Interviewer: What surface does this antibody Fv cover on its target, a DUF5988 family protein from Streptomyces?

Target: MSASQPNVILSGCSSPYFTETQRIRYVPDPDEKLKFFLGSHYEHFVPSPDWEVHDGLRLRVFVWERATRPAE

Starting design: VH: EVQLVESGAEVKKPGASVKVSCKASGYSFLVYYIHWVRQAPGQRLEWMGWIFGFNGDTKYSQKFQDRVTITRDTSASTAYMELSSLRSEDTAIYYCARIPYPLRYTSSGTDEEAYPYWGQGTLVTVSS VL: QSALTQPASVSGSPGQSITISCTGTSSDVKLINFLSWFQQHPGKAPKLMLYDVTKRPSGVSSRFSGSKSGNTASLTISGLQAEDEADYYCSSYTESGSLVFGGGTKLTVL

Computed backbone of the complex, before any changes:
Amino acid sequence: MSASQPNVILSGCSSPYFTETQRIRYVPDPDEKLKFFLGSHYEHFVPSPDWEVHDGLRLRVFVWERATRPAE
Amino acid sequence: EVQLVESGAEVKKPGASVKVSCKASGYSFLVYYIHWVRQAPGQRLEWMGWIFGFNGDTKYSQKFQDRVTITRDTSASTAYMELSSLRSEDTAIYYCARIPYPLRYTSSGTDEEAYPYWGQGTLVTVSS
Amino acid sequence: QSALTQPASVSGSPGQSITISCTGTSSDVKLINFLSWFQQHPGKAPKLMLYDVTKRPSGVSSRFSGSKSGNTASLTISGLQAEDEADYYCSSYTESGSLVFGGGTKLTVL
Repeated sequence: MSASQPNVILSGCSSPYFTETQRIRYVPDPDEKLKFFLGSHYEHFVPSPDWEVHDGLRLRVFVWERATRPAE
Repeated sequence: EVQLVESGAEVKKPGASVKVSCKASGYSFLVYYIHWVRQAPGQRLEWMGWIFGFNGDTKYSQKFQDRVTITRDTSASTAYMELSSLRSEDTAIYYCARIPYPLRYTSSGTDEEAYPYWGQGTLVTVSS
Repeated sequence: QSALTQPASVSGSPGQSITISCTGTSSDVKLINFLSWFQQHPGKAPKLMLYDVTKRPSGVSSRFSGSKSGNTASLTISGLQAEDEADYYCSSYTESGSLVFGGGTKLTVL
């Protein structure tokens, strides 16, 4: 049950819909690359060695890598 | 089995305030936003604002920001919406909802991010 | 004055196909990229019919489909049935993180 707290913070995505409300997330495996769907694209994030503290919670920083399109 | 259960119907006089509760269960309250949306009789859905369960950050619609306060109690997994200085046009059903992130995680399994969940709605009647 | 504009009403006969449009303003054409459609019967909370413009949640009939072109998203209901009579809302997030609903479309099945 303790795994239900936010554990990552996303950064670096240039999409206008990547707002402050999208950055703090829970993911099952915070040590692996992440793929999110946003509209018609996948946005890819990679783990960094950095951490940030937000409201007393230590969050692993993930940095935007690239966008890809789903296969047609 | 995600559920949002709202408090019971309210009857208020103009000038009063109302506070509606929304108890969440079946998921971690801390990792999602709770939205408040109202609907006056025969009218469209109107977004009022949201709260993030983790840190209590809020955002309000410009229409309501002078009169609405959204709060939460993490130990009770409950969000609250308080609307002050009530007018007859505030007569409406007030919904809480857990609405998905636009940026949706696509990896496996039991990720509960995919779908919205709505409370049953709370009728607030403002009459003199 | 919603950022998402829908027709006020649409009607069709059983068995027909109908389409409900949802048009974003020219200044925020990206709203339609993350657009959801909700069905609402009287006295009920809205039910998700489509998300991300075209995706259908589990349990929603394949008669419901979505598309977009330019600044307009569309909900199409094929094989129209009496129980499809409801209000339909499009919804999306703004760039600032607010949620927006279209004005709603009343679907009447004649």

Designer: It covers the target's strand from L34 to L38, the stretch from P16 to P28, and loops around Q5 and D55. These structures and binding effects are model predictions, so experiments might show something different. Binder residues carry VH or VL, the rest are the target's, and numbering is sequential along each chain.

Interviewer: The first trial makes VH L30Q and VH Y101F. What happens?

Designer: VH L30, in CDR-H1, rests on Q5, and VH Y101, in CDR-H3, on R25. The pair comes out ahead in the prediction and becomes the template, the design that further changes build on. The glutamine only grazes S4, Q5 and P6, while the phenylalanine lies against T21 and Q22. Shedding the hydroxyl may help the ring settle on that helix, though neither change is tested alone.

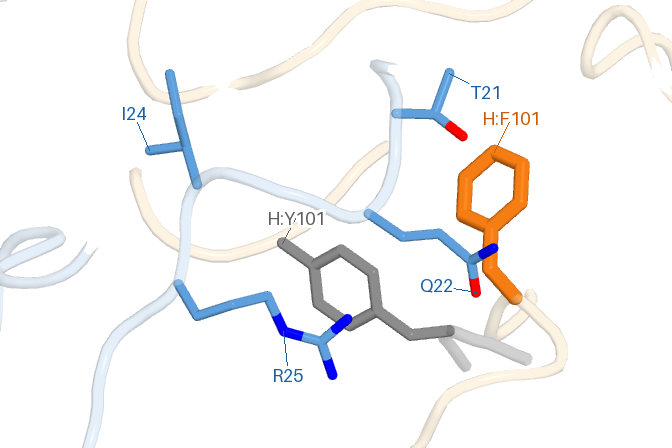
VH Y101F is shown near T21, Q22 and R25, with the old side chain gray, the new one orange and target residues blue. The close-ups each come from a single predicted structure, whose polar contacts are dashed; the text follows the consensus of the predictions, so the two can differ.

Interviewer: What about VH F101Q?

Designer: That replaces the ring lying on T21 and Q22, and predicted affinity decreases. Glutamine retains only Q22, which suggests that covering T21 is useful.

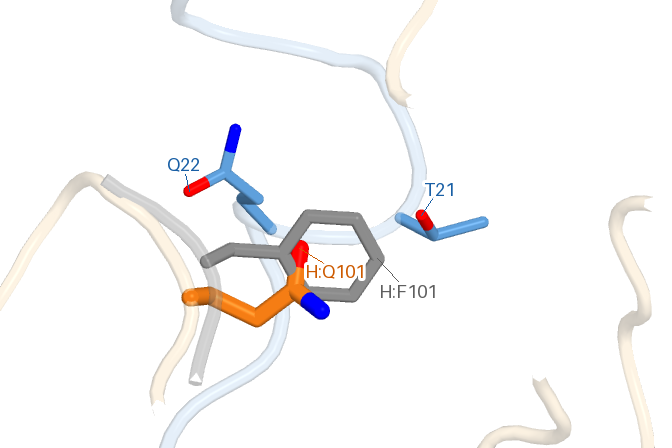
VH F101Q is shown with T21 and Q22.

Interviewer: And VL D52L with VL Y93W?

Designer: VL D52, in CDR-L2, touches G39, while VL Y93, in CDR-L3, has no lasting target contact. The variant falls far behind in the prediction and cannot be placed reliably on the target. The lost charge or the larger ring might disturb the loops, but there are no contacts to judge by.

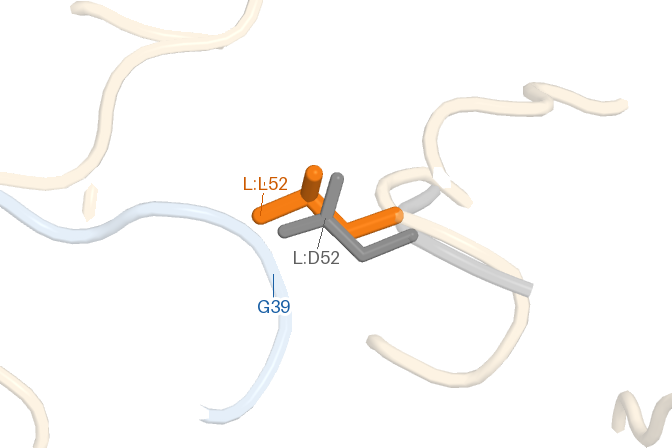
VL D52L is overlaid on the template's pose beside G39.

Interviewer: How do VH T106A and VH D111F fare?

Designer: Both sit in CDR-H3. VH T106 pairs its backbone with that of K35 and touches K35, F37 and Y42; VH D111 also meets F37. Predicted affinity decreases sharply, and the binding position becomes uncertain. Alanine may cover the aromatic patch too poorly, or phenylalanine may reshape the loop.

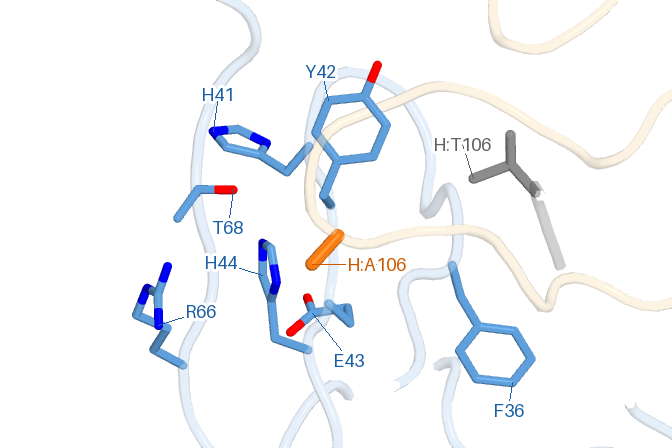
VH T106A is laid onto the template's pose near F36, Y42 and E43.

Interviewer: What follows from VH F54D and VL K30R?

Designer: VH F54, in CDR-H2, lies against P6, I24, H54, D55 and L57. VL K30, in CDR-L1, touches Y17 and hydrogen-bonds to it through its own backbone. The pair is predicted to impair binding greatly, with no dependable pose. An acid plausibly suits a largely nonpolar patch beside D55 badly, although the arginine could contribute.

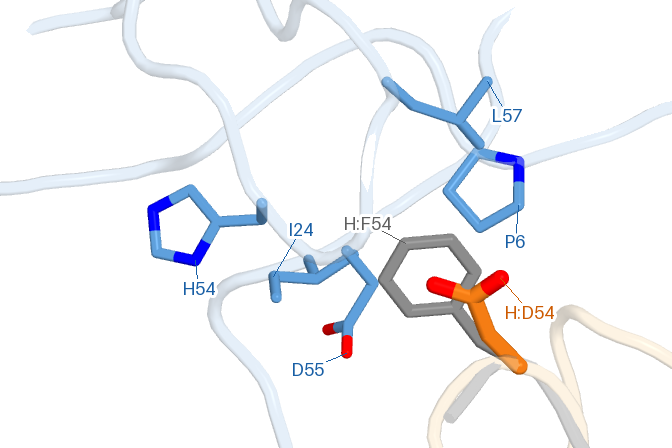
VH F54D is superimposed on the template's pose among P6, I24, D55 and L57.

Interviewer: What does VL G97D do?

Designer: This CDR-L3 glycine makes no consistent contact with the target. Predicted affinity increases, and the change joins the template. Aspartate touches and hydrogen-bonds to T19 and T21. The likely benefit is a short acceptor reaching threonines that glycine leaves unused.

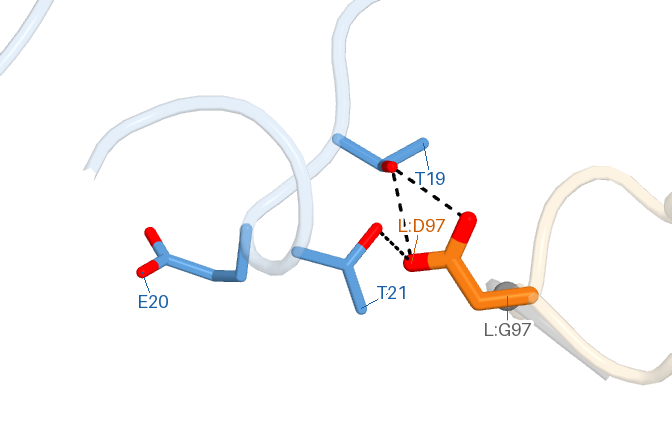
VL G97D is shown beside T19, E20 and T21.

Interviewer: And VL K55R?

Designer: VL K55, in CDR-L2, leans on F37. Predicted affinity is about unchanged, so the template keeps lysine. Arginine meets the same ring, and presumably either long, positive side chain serves.

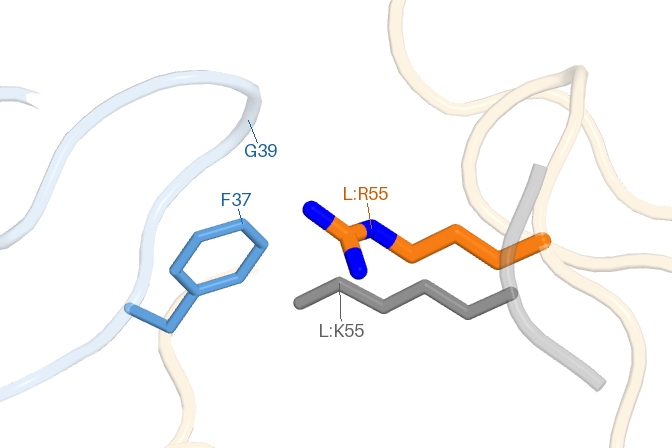
VL K55R appears with F37 and G39.

Interviewer: What about VH Y27I together with VH Y105W?

Designer: VH Y27, in CDR-H1, has no regular target partner, whereas VH Y105, in CDR-H3, nestles among V27, P28, L34 and F36. This trial comes out far behind in the prediction. Tryptophan keeps those partners and isoleucine gains none, so the contacts don't explain the loss. Crowding by the bigger ring or weakened support for CDR-H1 is possible.

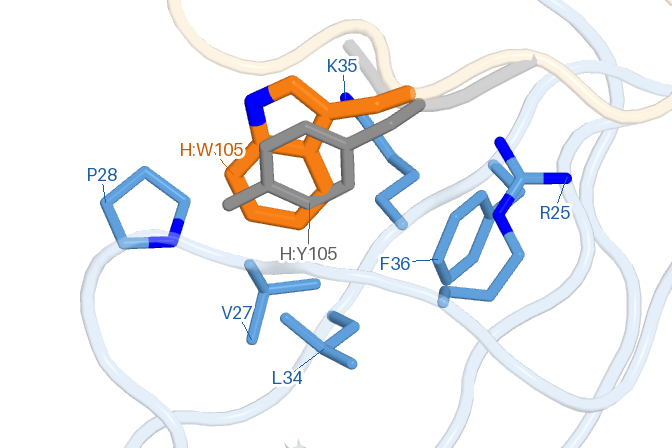
VH Y105W is shown among V27, P28, L34 and F36.

Interviewer: Suppose the changes are VH Y105V and VL F34I?

Designer: The tyrosine occupies that same patch, and VL F34, in CDR-L1, spans Y17, L38 and G39. Together they are predicted to impair binding. Valine reaches only F36, and isoleucine only Y17. Both are nonpolar, but probably too small to cover what the rings do.

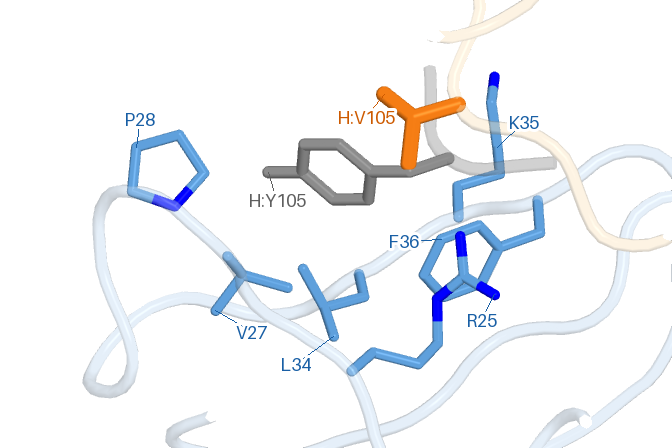
VH Y105V is drawn with V27, P28, L34 and F36.

Interviewer: How does the trial with VH L103F, VH E113N and VL F34S go?

Designer: In CDR-H3, VH L103 sits among F18, Q22, F36, L38 and E43, with its backbone hydrogen-bonded to Q22 and R25. VH E113 forms a salt bridge with R25, and VL F34 covers Y17, L38 and G39. Predicted affinity decreases steeply, and no trustworthy pose emerges. An overfilled pocket, a lost charge and a missing ring are all possible causes.

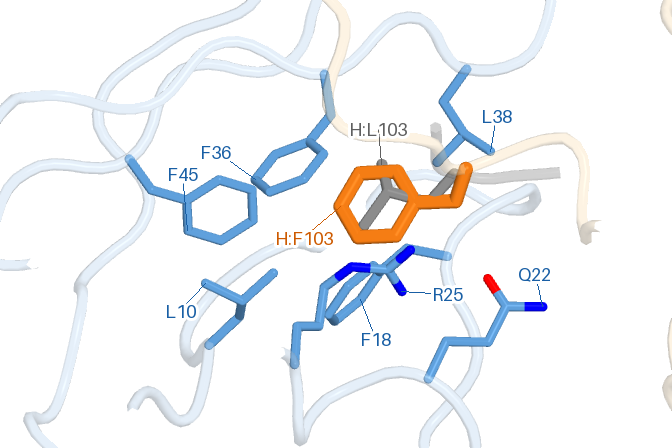
VH L103F is shown amid F18, Q22, F36 and L38.

Interviewer: And VH L103A alone?

Designer: That shortens the leucine lodged between F18, F36 and their neighbours, and it is predicted to impair binding severely. Alanine keeps F18, L38 and the backbone bond to R25, but loses Q22, F36 and E43. The VH E113 salt bridge also goes. A methyl group probably leaves too much of the pocket empty.

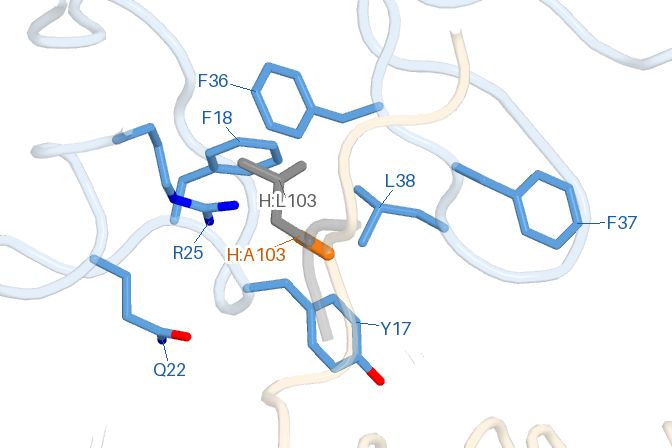
VH L103A appears with F18, Q22, R25, F36 and L38.

Interviewer: What of VH Y33W with VH L103V?

Designer: VH Y33, in CDR-H1, touches T21 and hydrogen-bonds to its backbone, while VH L103 fills the pocket just described. The pair comes out behind in the prediction. Tryptophan touches T21 without the bond. Valine meets Y17, F18, F36 and L38 but misses Q22 and E43, and the salt bridge disappears again. The loss is milder than with alanine, which would fit partial filling of the pocket, though the tryptophan clouds that comparison.

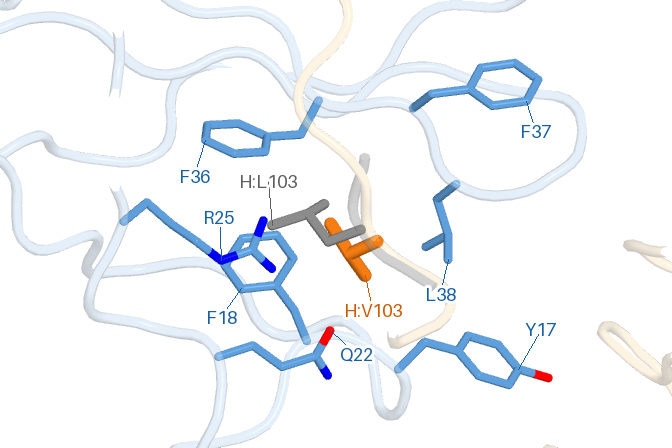
VH L103V is shown with Y17, F18, F36 and L38.

Interviewer: How about VL N33T and VL D52E?

Designer: VL N33, in CDR-L1, hydrogen-bonds to Y17, and VL D52 now just brushes F37 and G39. The variant comes out about level in the prediction, and the template stays. Threonine rests against Y17 without the bond, and glutamate skims F37. These positions seem to tolerate similar polar side chains.

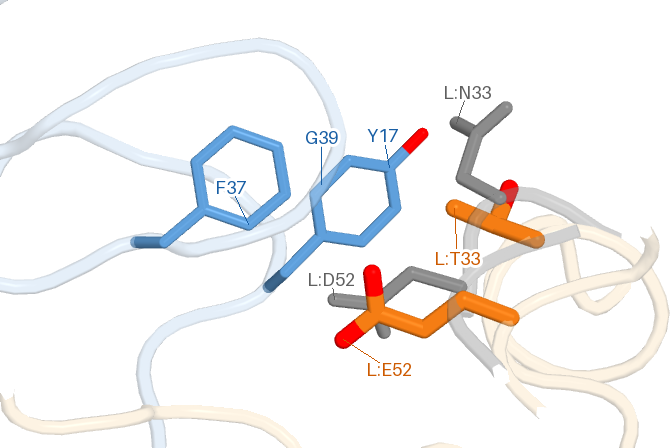
VL N33T and VL D52E are drawn near Y17, F37 and G39.

Interviewer: What happens with VH Q30V, VH Y33F and VH F101D?

Designer: VH Q30 grazes S4 to P6, VH Y33 bonds to the T21 backbone, and VH F101 covers T21 and Q22. The combination lands far behind in the prediction, without a reliable binding position. Removing the tyrosine hydroxyl while putting a charge near the same helix may be costly, but the effects cannot be separated.

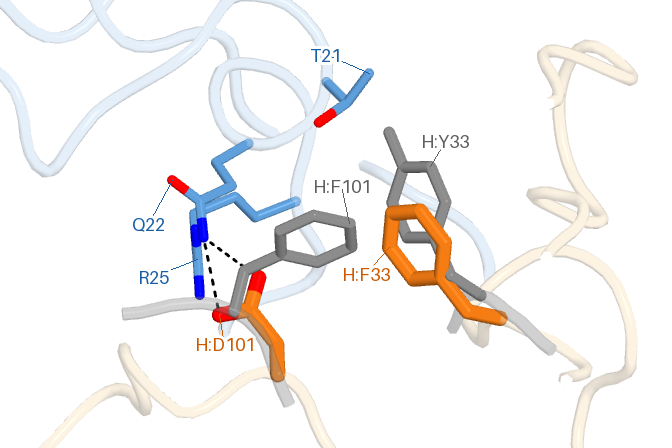
VH F101D and VH Y33F are shown by T21, Q22 and R25.

Interviewer: And VH F54L with VH Y105F?

Designer: VH F54 covers the patch around P6, I24 and L57, and VH Y105 the one around V27, P28 and F36. Predicted affinity decreases greatly, and the pose is too uncertain for contacts to explain why. The flat ring of VH F54, the hydroxyl of VH Y105, or both may matter.

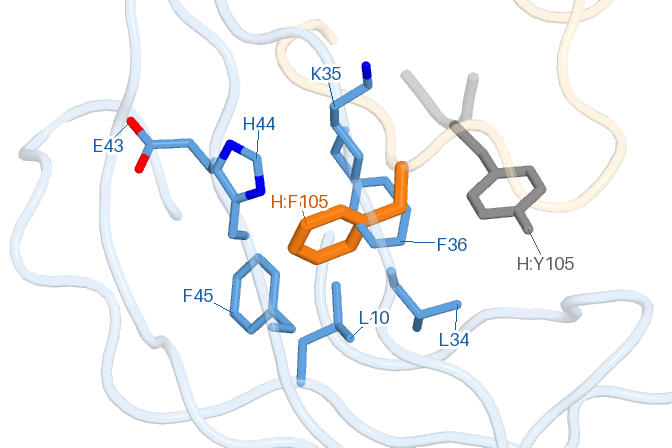
VH Y105F is overlaid on the template's pose near L34, K35 and F36.

Interviewer: What do VH R104Y and VL K55D bring?

Designer: VH R104, in CDR-H3, pairs backbone to backbone with F37, on which VL K55 also leans. These changes are predicted to impair binding. Tyrosine keeps the backbone bond and adds packing against F37, while aspartate scarcely reaches it. That weakened contact, or the removal of positive charges, may outweigh the added ring.

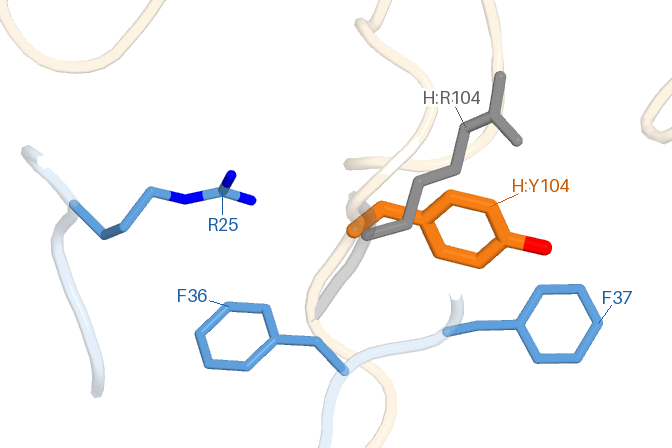
VH R104Y is shown with R25, F36 and F37.

Interviewer: What about VH F101Q, VH T106V and VL K30E?

Designer: VH F101 lies on T21 and Q22. VH T106 bonds to the K35 backbone and touches F36, F37 and Y42, and VL K30 rests on P16 and Y17. Predicted affinity increases, and all three changes enter the template.

Glutamine now hydrogen-bonds to the T21 backbone. Valine keeps the threonine's contacts and also presses against K35, while glutamate retains Y17. The VH E113 salt bridge is lost. Exchanging a hydroxyl for a methyl plausibly suits the aromatic patch, but no change can take sole credit. Since VH F101Q alone falls behind on an earlier template, either its setting matters or its companions compensate.

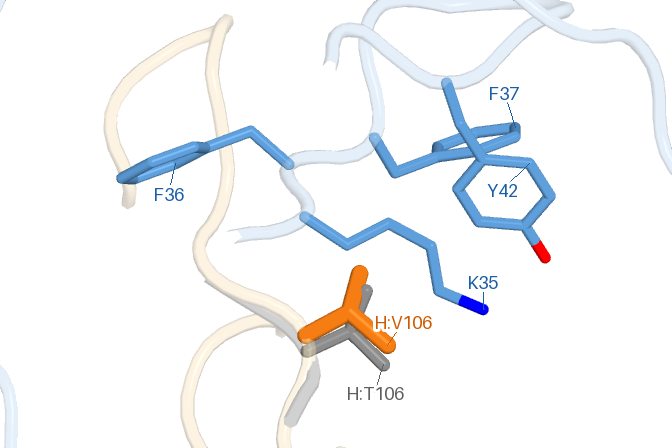
VH T106V is shown against K35, F36, F37 and Y42.

Interviewer: Which design is best overall?

Designer: That one, which comes out far ahead of the start in the prediction, with a confidently modelled interface. Relative to the start, it carries VH L30Q, VH Y101Q, VH T106V, VL K30E and VL G97D.

Final design: VH: EVQLVESGAEVKKPGASVKVSCKASGYSFQVYYIHWVRQAPGQRLEWMGWIFGFNGDTKYSQKFQDRVTITRDTSASTAYMELSSLRSEDTAIYYCARIPQPLRYVSSGTDEEAYPYWGQGTLVTVSS VL: QSALTQPASVSGSPGQSITISCTGTSSDVELINFLSWFQQHPGKAPKLMLYDVTKRPSGVSSRFSGSKSGNTASLTISGLQAEDEADYYCSSYTESDSLVFGGGTKLTVL

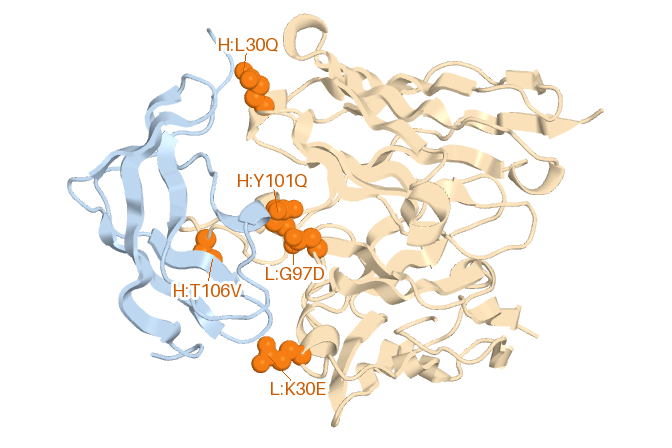
The whole final complex shows the target in pale blue and the binder in pale orange, with side chains that differ from the start as orange spheres.

Interviewer: So what does this target want from a binder?

Designer: The predictions favor a CDR-H3 whose backbone pairs with the target's strand at K35 and F37, with leucine at VH 103 filling the pocket by F18, F36 and L38. They also favor aspartate at VL 97, bonding to T19 and T21. Single changes support both side chains.

Evidence from combined changes is less direct. It favors valine at VH 106, tyrosines at VH 33 and VH 105, and phenylalanines at VH 54 and VL 34. VH 101 does best when it engages T21, by a ring or, in the final setting, a hydrogen bond. VL 55 accepts lysine or arginine.

The predictions argue against shrinking VH L103 and, more tentatively, against enlarging it, altering those tyrosines and phenylalanines, or placing acids at VH 54, VH 101 or VL 55. On this surface, a nonpolar side chain apparently needs a matching size and shape as well.